The target is a CtsR family transcriptional regulator from Bacillota.

Target sequence: MADSIELYLKQLLELSTREYILIQRGDLAVKFNCVPSQINYVLSTRFTPEKGFLVESRRGGGGYIRIIKIKGFKSRDLSVIIKDLRDKELSKEQAADIIYSLYQEKIITRREAKIMEGAVEMVDSLSSQLPSGKGKEVNKELLLTMLEAILKDK

Starting binder sequence: EEDEKLIRKQRRRVDRFLEGLERARRSGDDDVVTVEDLSDEDFTEEEDDEDDEEVREARRRNDNETIKRIIEAVRKLLNKLIDEIERELERESR

Here is the predicted structure of the unmutated complex.
């Protein structure tokens, strides 16, 4: 029951052109043949800020429930990654691994990932000709610069 | 002499690489110009069948602007790196 309610509400959010849905508690109760307390259980356990959602309802429980997908959730993940990277040095391999992970988690697009990988390879080629061995700092600077460009769009 | 020739060679390599990225951006081609050793990775483009042509076009324009910003950021860093290599070689030649 709870899993079915959760799935239905997430499907409605996915189809919504806005980042929220508005639904009557009574409509859910009829659709799933359940009591309001079951709906409240699902909202309180499956639609939390930690999971990327906000739920708003009027006191009294007879009206509408608004479920908001937290805007900027994907951008927040990228901002955390950027802050974490500022204090690190990165090998070419570490930079490539980060790019692949961002693509796998759908934080960046395929085209973004391909361009970033090409840039990492080009920087590595140039850095190998530096006498100082500054490659790891340059790899970090490159990745941060590219990620900041993506974040400004989002 | 040799240092100046090396720097000109690397500036040409950077210029060719950046031109390749810009061509890939303008064409919308999934095959971004790569340094020759870029691995063959499973990057598959997925289309959203729900979208009409207007929505797909808007997505392409938005993705294109992000990629343009990435290319500009890369250009700035590569040029900075080349200038830094040139300065280091000048210091060593004294």
């Amino acid at each position: 029951m709870a899993d079915s309610i959760e799935l239905y509400l997430k499907q409605l959010l996915e189809l919504s052109t806005r980042e929220y849905i508005l639904i009557q508690r009574g409509d859910l109760a009829v659709k799933f043949n359940c009591v309001p307390s079951q709906i409240n259980y699902v909202l309180s356990t499956r639609f939390t800020p930690e999971k990327g959602f906000l739920v708003e309802s009027r006191r009294g429980g007879g009206g509408y429930i608004r479920i908001i997908k937290i805007k900027g959730f994907k951008s927040r993940d990228l901002s955390v990654i950027i802050k974490d990277l500022r204090d690190k040095e990165l090998s070419k391999e570490q930079a490539a691994d980060i790019i692949y992970s961002l693509y796998q988690e759908k934080i960046i697009t395929r085209r973004e990932a391909k361009i970033m990988e090409g840039a990492v390879e080009m920087v590595d080629s140039l850095s190998s000709q530096l006498p100082s061995g500054k490659g790891k700092e340059v790899n970090k600077e490159l990745l941060l610069t590219m990620l900041e460009a993506i974040l400004k769009d989002k | 002499e040799e240092d100046e020739k090396l720097i000109r060679k690397q500036r040409r390599r950077v210029d060719r690489f950046l031109e390749g990225l810009e061509r890939a951006r303008r064409s919308g081609d999934d095959d971004v110009v790569t340094v020759e050793d870029l691995s063959d990775e499973d990057f598959t483009e997925e289309e959203d069948d729900e979208d009409d042509e207007e929505v797909r076009e808007a997505r392409r324009r938005n993705d294109n602007e992000t990629i343009k910003r990435i290319i500009e950021a890369v250009r700035k860093l590569l040029n900075k790196l080349i200038d830094e290599i040139e300065r280091e070689l000048e210091r060593e030649s004294r």

The structures and effects described here are computed predictions, not measurements, and real binding may differ.

The first mutant combines T44->Q in the binder's long loop with E65->Y in helix 2. Neither original residue has a steady hold on the target. Set against the starting design, our first baseline, the mutant is predicted to bind about the same. Q44 makes a backbone hydrogen bond to target Y103, while Y65 finds no partner. Backbone bonds need no particular side chain, so glutamine itself may add little. The baseline stays.

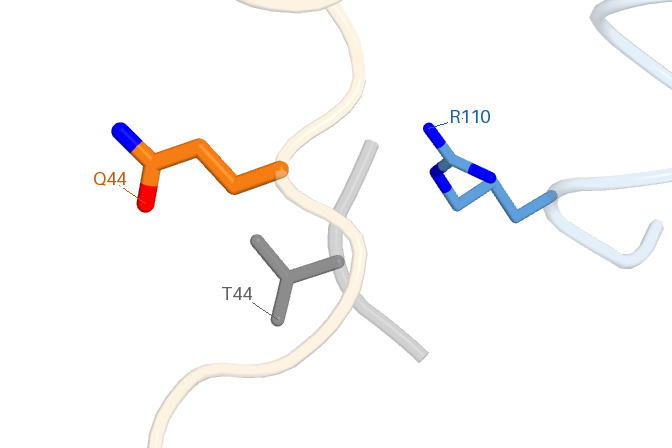
T44->Q near target R110, with the old side chain in gray, the new one in orange and the target in blue. The close-ups each come from a single predicted structure, whose polar contacts are dashed; only those that persist from model to model count as bonds in the text.

Next come L21->R, D29->E and E41->F. L21, in helix 1, rests against target I115; in the loop, D29 grazes target R111 and E41 is free. I'd call this set a heavy loser for predicted binding, and it is dropped. The mutant has no reliable placement on the target, so there are no new contacts to read. A charged arginine would plausibly fit poorly against isoleucine, but the loop substitutions could share the blame.

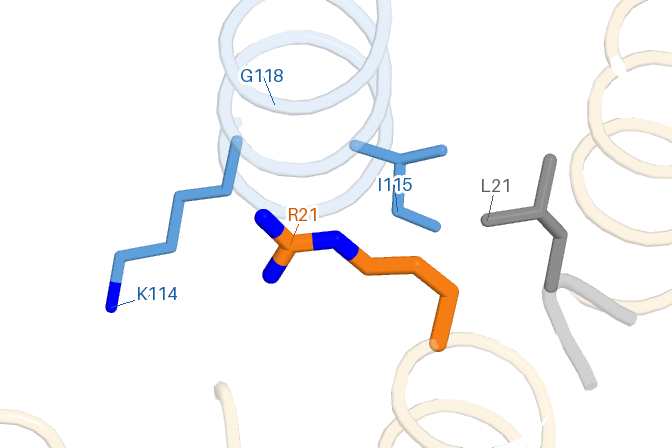
L21->R beside target K114, I115 and G118.

Now take V35->I, E46->Q and I67->M. Loop residue V35 lies against target E121 and M122, E46 has no lasting contact, and I67 in helix 2 meets target R111, E112 and I115. These substitutions may leave the binder about as potent as the baseline, which stays. I35 lets go of the target and Q46 remains free. M67 keeps target R111 and I115, suggesting that another hydrophobic side chain can serve here.

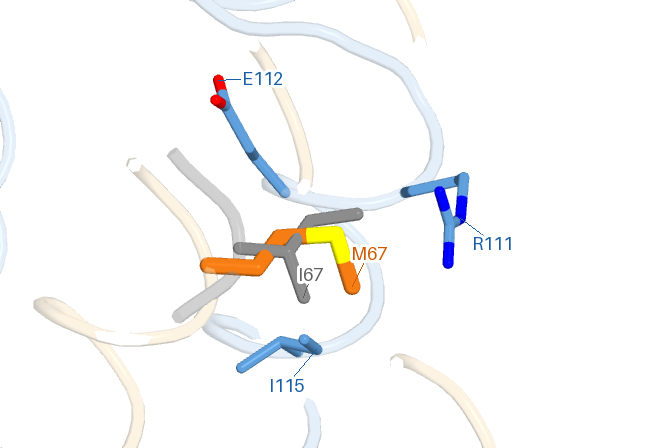
I67->M with target R111, E112 and I115, the old binder overlaid on the new pose.

The next mutant carries V32->D, R69->H and L78->Y. Loop residue V32 touches target K114 and I115. In helix 2, R69 forms a salt bridge with target D153, and L78 sits on target M122 and V123. It seems from the prediction that this mutant binds less strongly, so it is set aside. D32 loses its contacts, and H69 trades the salt bridge for a hydrogen bond. Y78 adds target L126 and a hydrogen bond to the backbone of target A119. Lost hydrophobic contact at 32, or a bulky polar ring at 78, could outweigh those gains.

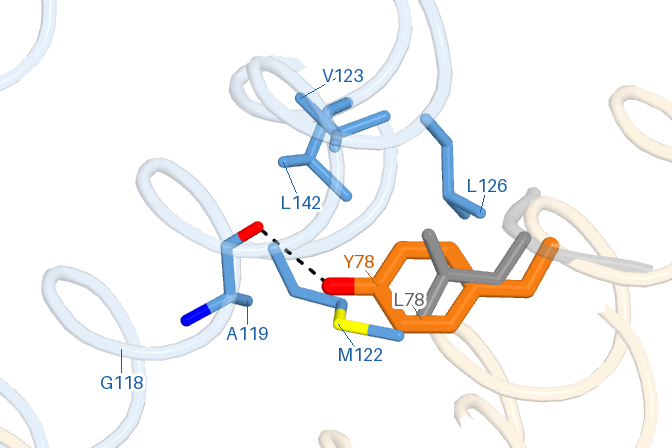
L78->Y among target G118, A119, M122, V123, L126 and L142, with the old binder superimposed.

Consider V35->H with I85->L. V35 leans on target E121 and M122, while I85, late in helix 2, contacts target L126 and L130. On this prediction, the pair would make binding stronger, and it becomes the baseline. H35 has no steady partner, and L85 now lies against target Q129 and L130. Leucine suits a helix better than isoleucine, which branches close to the backbone. That may help, though the contacts alone do not explain the gain.

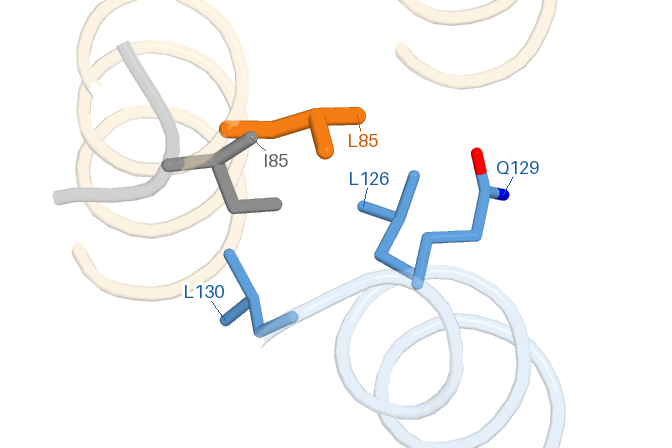
I85->L beside target L126, Q129 and L130.

D49->E alters a loop residue with no stable target contact, and A73->V alters a helix 2 residue that just brushes target T145. So, this mutant versus the baseline: they are expected to bind alike, and neither substitution is kept. E49 stays unengaged, while V73 settles against target T145. There appears to be room for valine, but little reward for filling it.

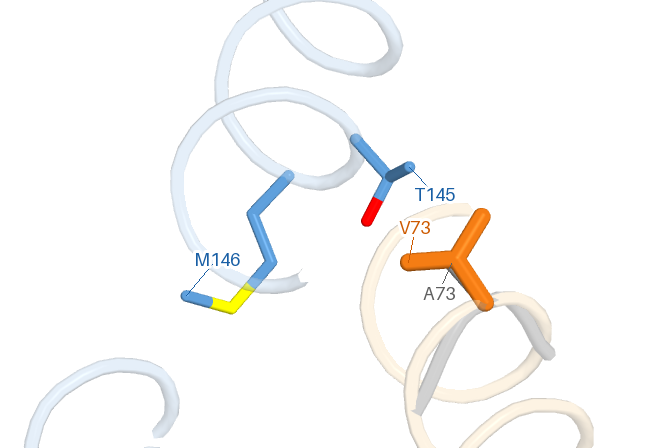
A73->V next to target T145 and M146.

R69->M and L85->S both fall in helix 2. R69 bonds to the backbone of target A149 and pairs with target D153; L85 touches target Q129 and L130. I'd call the pair neutral for predicted binding, so the baseline holds. M69 lies along target A149, K152 and D153, perhaps making up in packing what it loses in polar bonds. S85 still reaches target L130, and binder L6 and Q10 now touch it too, which may compensate for the smaller side chain.

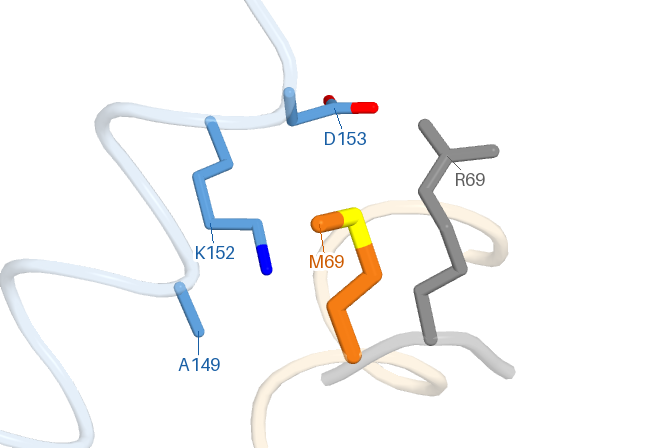
R69->M with target A149, K152 and D153, the old binder overlaid on the new pose.

Next are R25->Y, E47->K and E50->R. R25, in helix 1, has a backbone hydrogen bond to target R111, and neither loop glutamate holds the target. The set may render the binder less potent than the baseline, and it is discarded. The binder shifts position, Y25 only grazes target R111, and K47 and R50 find no partners. The lost bond could matter, as could reversing charges in a very acidic loop.

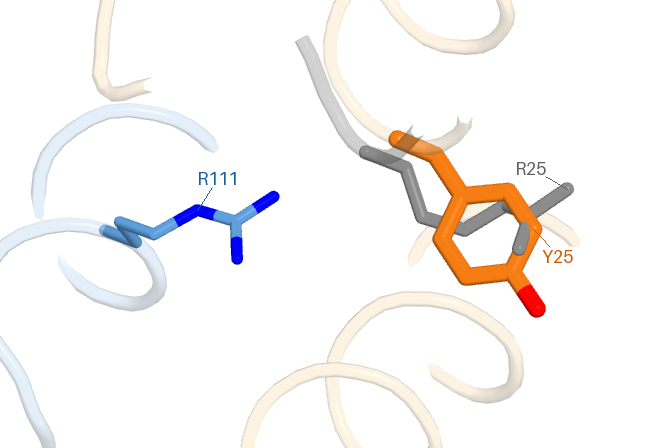
R25->Y near target R111.

This mutant combines L38->V and D42->K in the loop with D63->E in helix 2. None of the original residues contacts the target steadily. It seems that the modelled mutant binds more strongly, and it takes over as the baseline. V38 stays free, but K42 lies against target Y100 and forms a salt bridge with target E117. E63 hydrogen-bonds to target T109, pairs with target R111, and packs against both and target E112. Glutamate's extra carbon probably improves the fit, although K42 may also contribute.

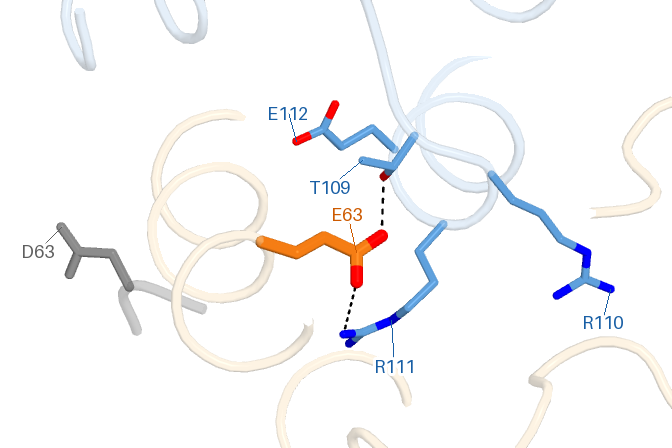
D63->E with target T109, R110, R111 and E112.

Now come V14->L, F17->L and E63->D. In helix 1, V14 touches target M122, and F17 covers target G118, A119 and M122. E63 is nestled among target T109, R111 and E112. On this prediction, the substitutions would make binding much weaker, so the baseline stands. L14 and L17 reach only target M122. D63 keeps its hydrogen bond and salt bridge, but loses its packing and sits near the like charge of target E112. Glycine and alanine leave a flat patch that a ring can cover, so losing F17 may compound the poorer fit at 63.

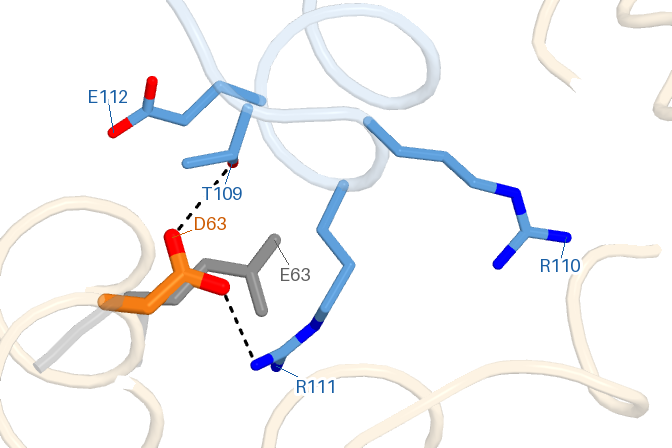
E63->D with target T109, R110, R111 and E112.

V14->P and R25->A both alter helix 1, where V14 meets target M122 and R25 bonds through the backbone to target R111. So, this mutant versus the baseline: the mutant is predicted to bind more weakly, and it is dropped. P14 touches target M122 and L126, while A25 keeps only a glancing contact with target R111. Proline lacks the amide hydrogen that a helix needs, so it may distort helix 1; the lost bond at 25 is another candidate.

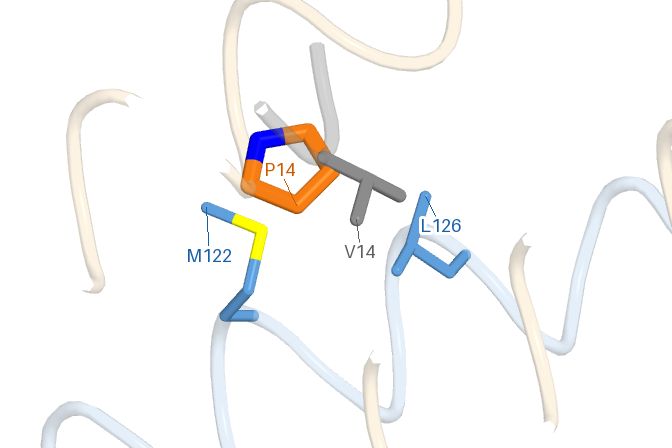
V14->P beside target M122 and L126.

Take R13->K, V55->A and A73->V together. R13, in helix 1, lies on target M122 and hydrogen-bonds to target S125. In helix 2, V55 has no steady partner and A73 touches target T145. I'd call the set neutral for expected binding, and none of it carries forward. A55 stays free and V73 keeps target T145. K13 retains the packing without the hydrogen bond, suggesting that this bond is dispensable.

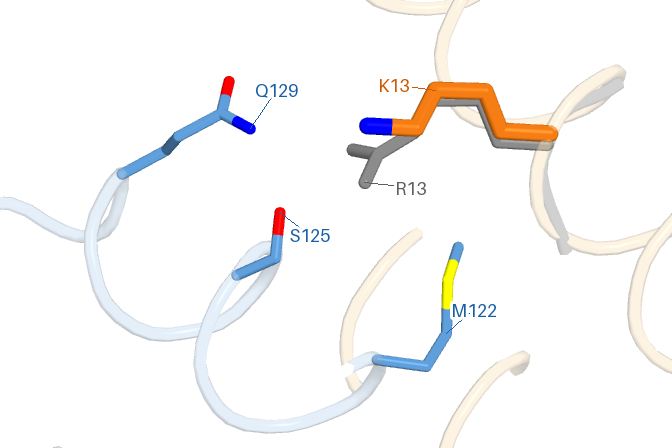
R13->K near target M122, S125 and Q129.

The next substitutions are A24->M, D49->E and D52->S. A24, in helix 1, has a backbone hydrogen bond to target R111, and neither loop aspartate engages the target. The set may render the binder more potent, and it becomes the baseline. M24 keeps the backbone bond, E49 stays free, and S52 hydrogen-bonds to target E56. Nearby, binder R59 pairs with target E19, and binder N62 meets target I70 and K71. Removing a negative charge at 52 plausibly lets this stretch approach target E56 and widen the interface, though no mutant tests that alone.

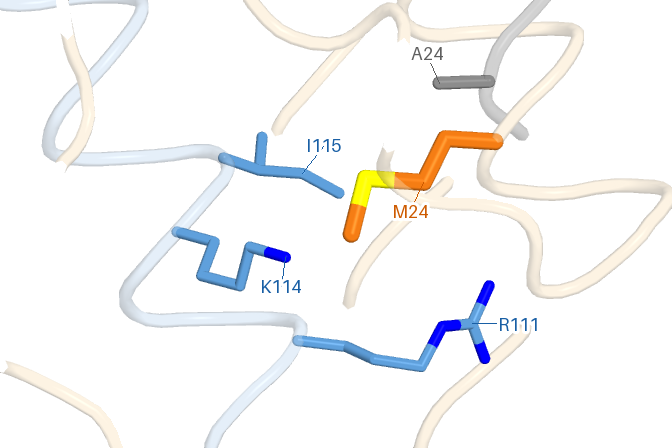
A24->M with target R111, K114 and I115.

T44->P changes an unengaged loop residue, and L77->I changes a helix 2 residue that sits against target V123, E141 and L142. It seems that the modelled mutant binds about as strongly as the baseline, which is retained. P44 makes a backbone hydrogen bond to target Y103. I77 loses target V123 but keeps the rest, so a similar hydrophobic shape appears adequate.

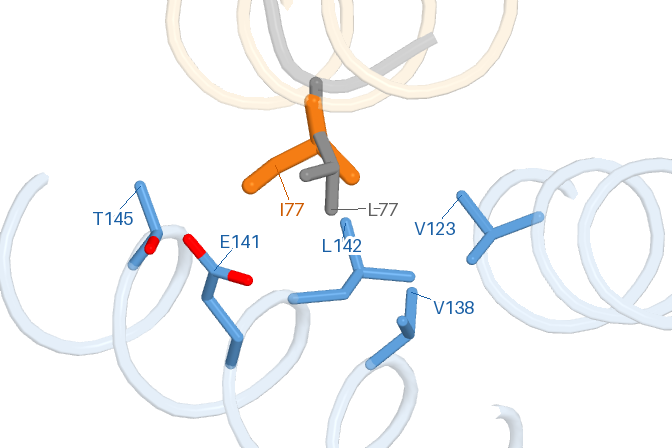
L77->I among target V123, V138, E141, L142 and T145.

E50->D comes paired with A73->V. Loop residue E50 skims target Y20 and R66, and A73 rests on target T145. On this prediction, binding would be essentially no different, so the baseline remains. D50 only skims target R66, and V73 holds target T145. Valine at 73 has now appeared with different companions without an evident benefit.

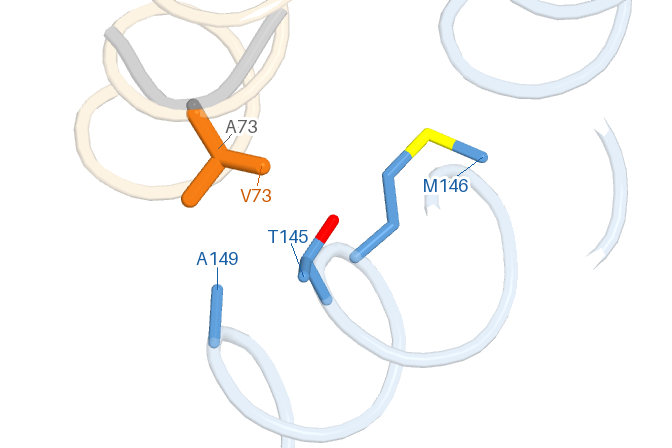
A73->V beside target T145, M146 and A149.

Now consider R25->Y, E50->K and L81->R. R25 has its backbone bond to target R111, E50 lightly brushes target Y20 and R66, and L81 in helix 2 packs against target L126 and V138. So, this mutant versus the baseline: weaker binding is predicted, and it is set aside. Y25 keeps the bond this time, K50 loses touch, and R81 retains only target V138. A charge on this hydrophobic patch is a likely cost. However, the earlier mutant with Y25 and a positive residue at 50 also fell behind, so R81 cannot be singled out.

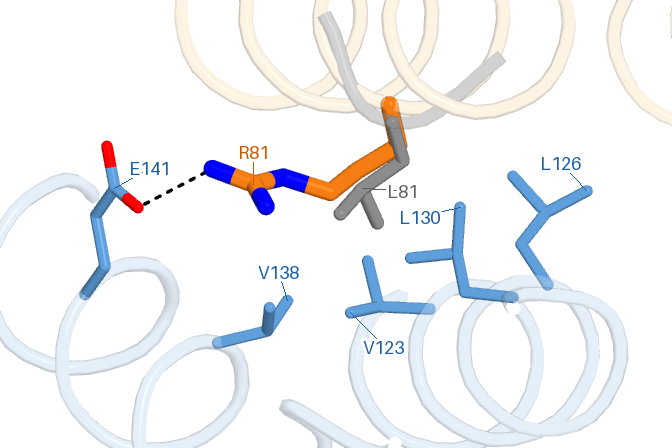
L81->R among target V123, L126, L130, V138 and E141.

E45->D and E84->D each shorten an acidic side chain. E45 is free in the loop, while E84 in helix 2 touches target L130 and pairs with target K134. I'd call the pair neutral for predicted binding, and the baseline is unchanged. D45 remains free, and D84 loses the salt bridge and most of its contact. Binder E88 gains hydrogen bonds to target S132, which may offset the loss.

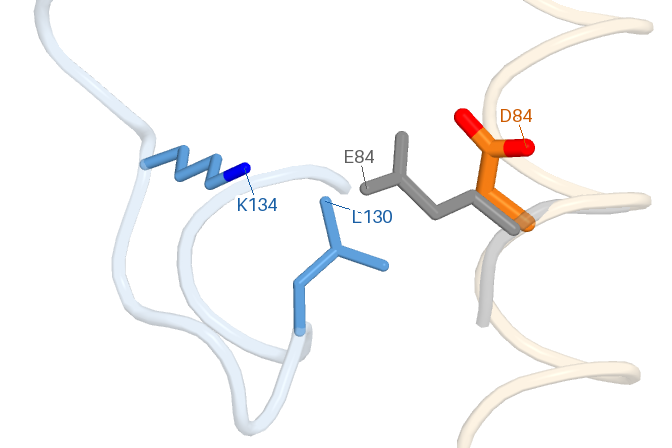
E84->D near target L130 and K134.

Q10->E alters a helix 1 residue lying on target L126, and D51->L alters a loop residue that grazes target E56. The pair may leave the binder about equally potent, so it is not adopted. E10 keeps target L126 and hydrogen-bonds to target Q129, while L51 leans on target R66. These contacts at the margins are probably too exposed to add much.

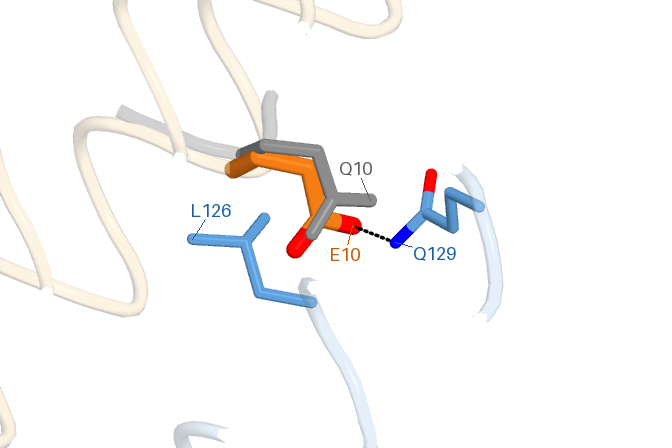
Q10->E beside target L126 and Q129.

The best design overall carries V35->H, I85->L, L38->V, D42->K, D63->E, A24->M, D49->E and D52->S. It is predicted to bind far more strongly than the starting design, with a confidently modelled interface.

Final binder sequence: EEDEKLIRKQRRRVDRFLEGLERMRRSGDDDVVTHEDVSDEKFTEEEDEEDSEEVREARRRNENETIKRIIEAVRKLLNKLIDELERELERESR

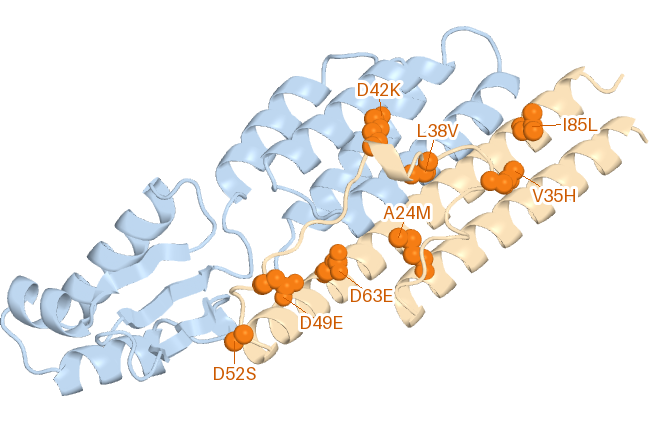
The final complex, with the target in pale blue, the binder in pale orange and side chains that differ from the start as orange spheres.

For this target, the predictions favor a hydrophobic face built from both binder helices. Binder F17 covers target G118, A119 and M122, and binder L21 and I67 meet target I115. Binder I70, V74, L77, L78 and L81 cover a surface that includes target M116, V123, L126, L142 and M146. An aromatic ring looks preferable at 17 and aliphatic side chains elsewhere, with some freedom at 67, 73 and 77.

Around that face, the predictions favor glutamate at binder 63, reaching target T109 and R111, and a small uncharged polar residue at 52, facing target E56, with binder R59 and N62 extending the contact. The polar bonds from binder 13, 69 and 84 appear replaceable. Since substitutions always came in groups, the warnings are inferences too: avoid charge at 21, 32 and 81, tyrosine at 78, proline at 14, shorter side chains at 17 and 63, and replacing R25 or making position 50 positive.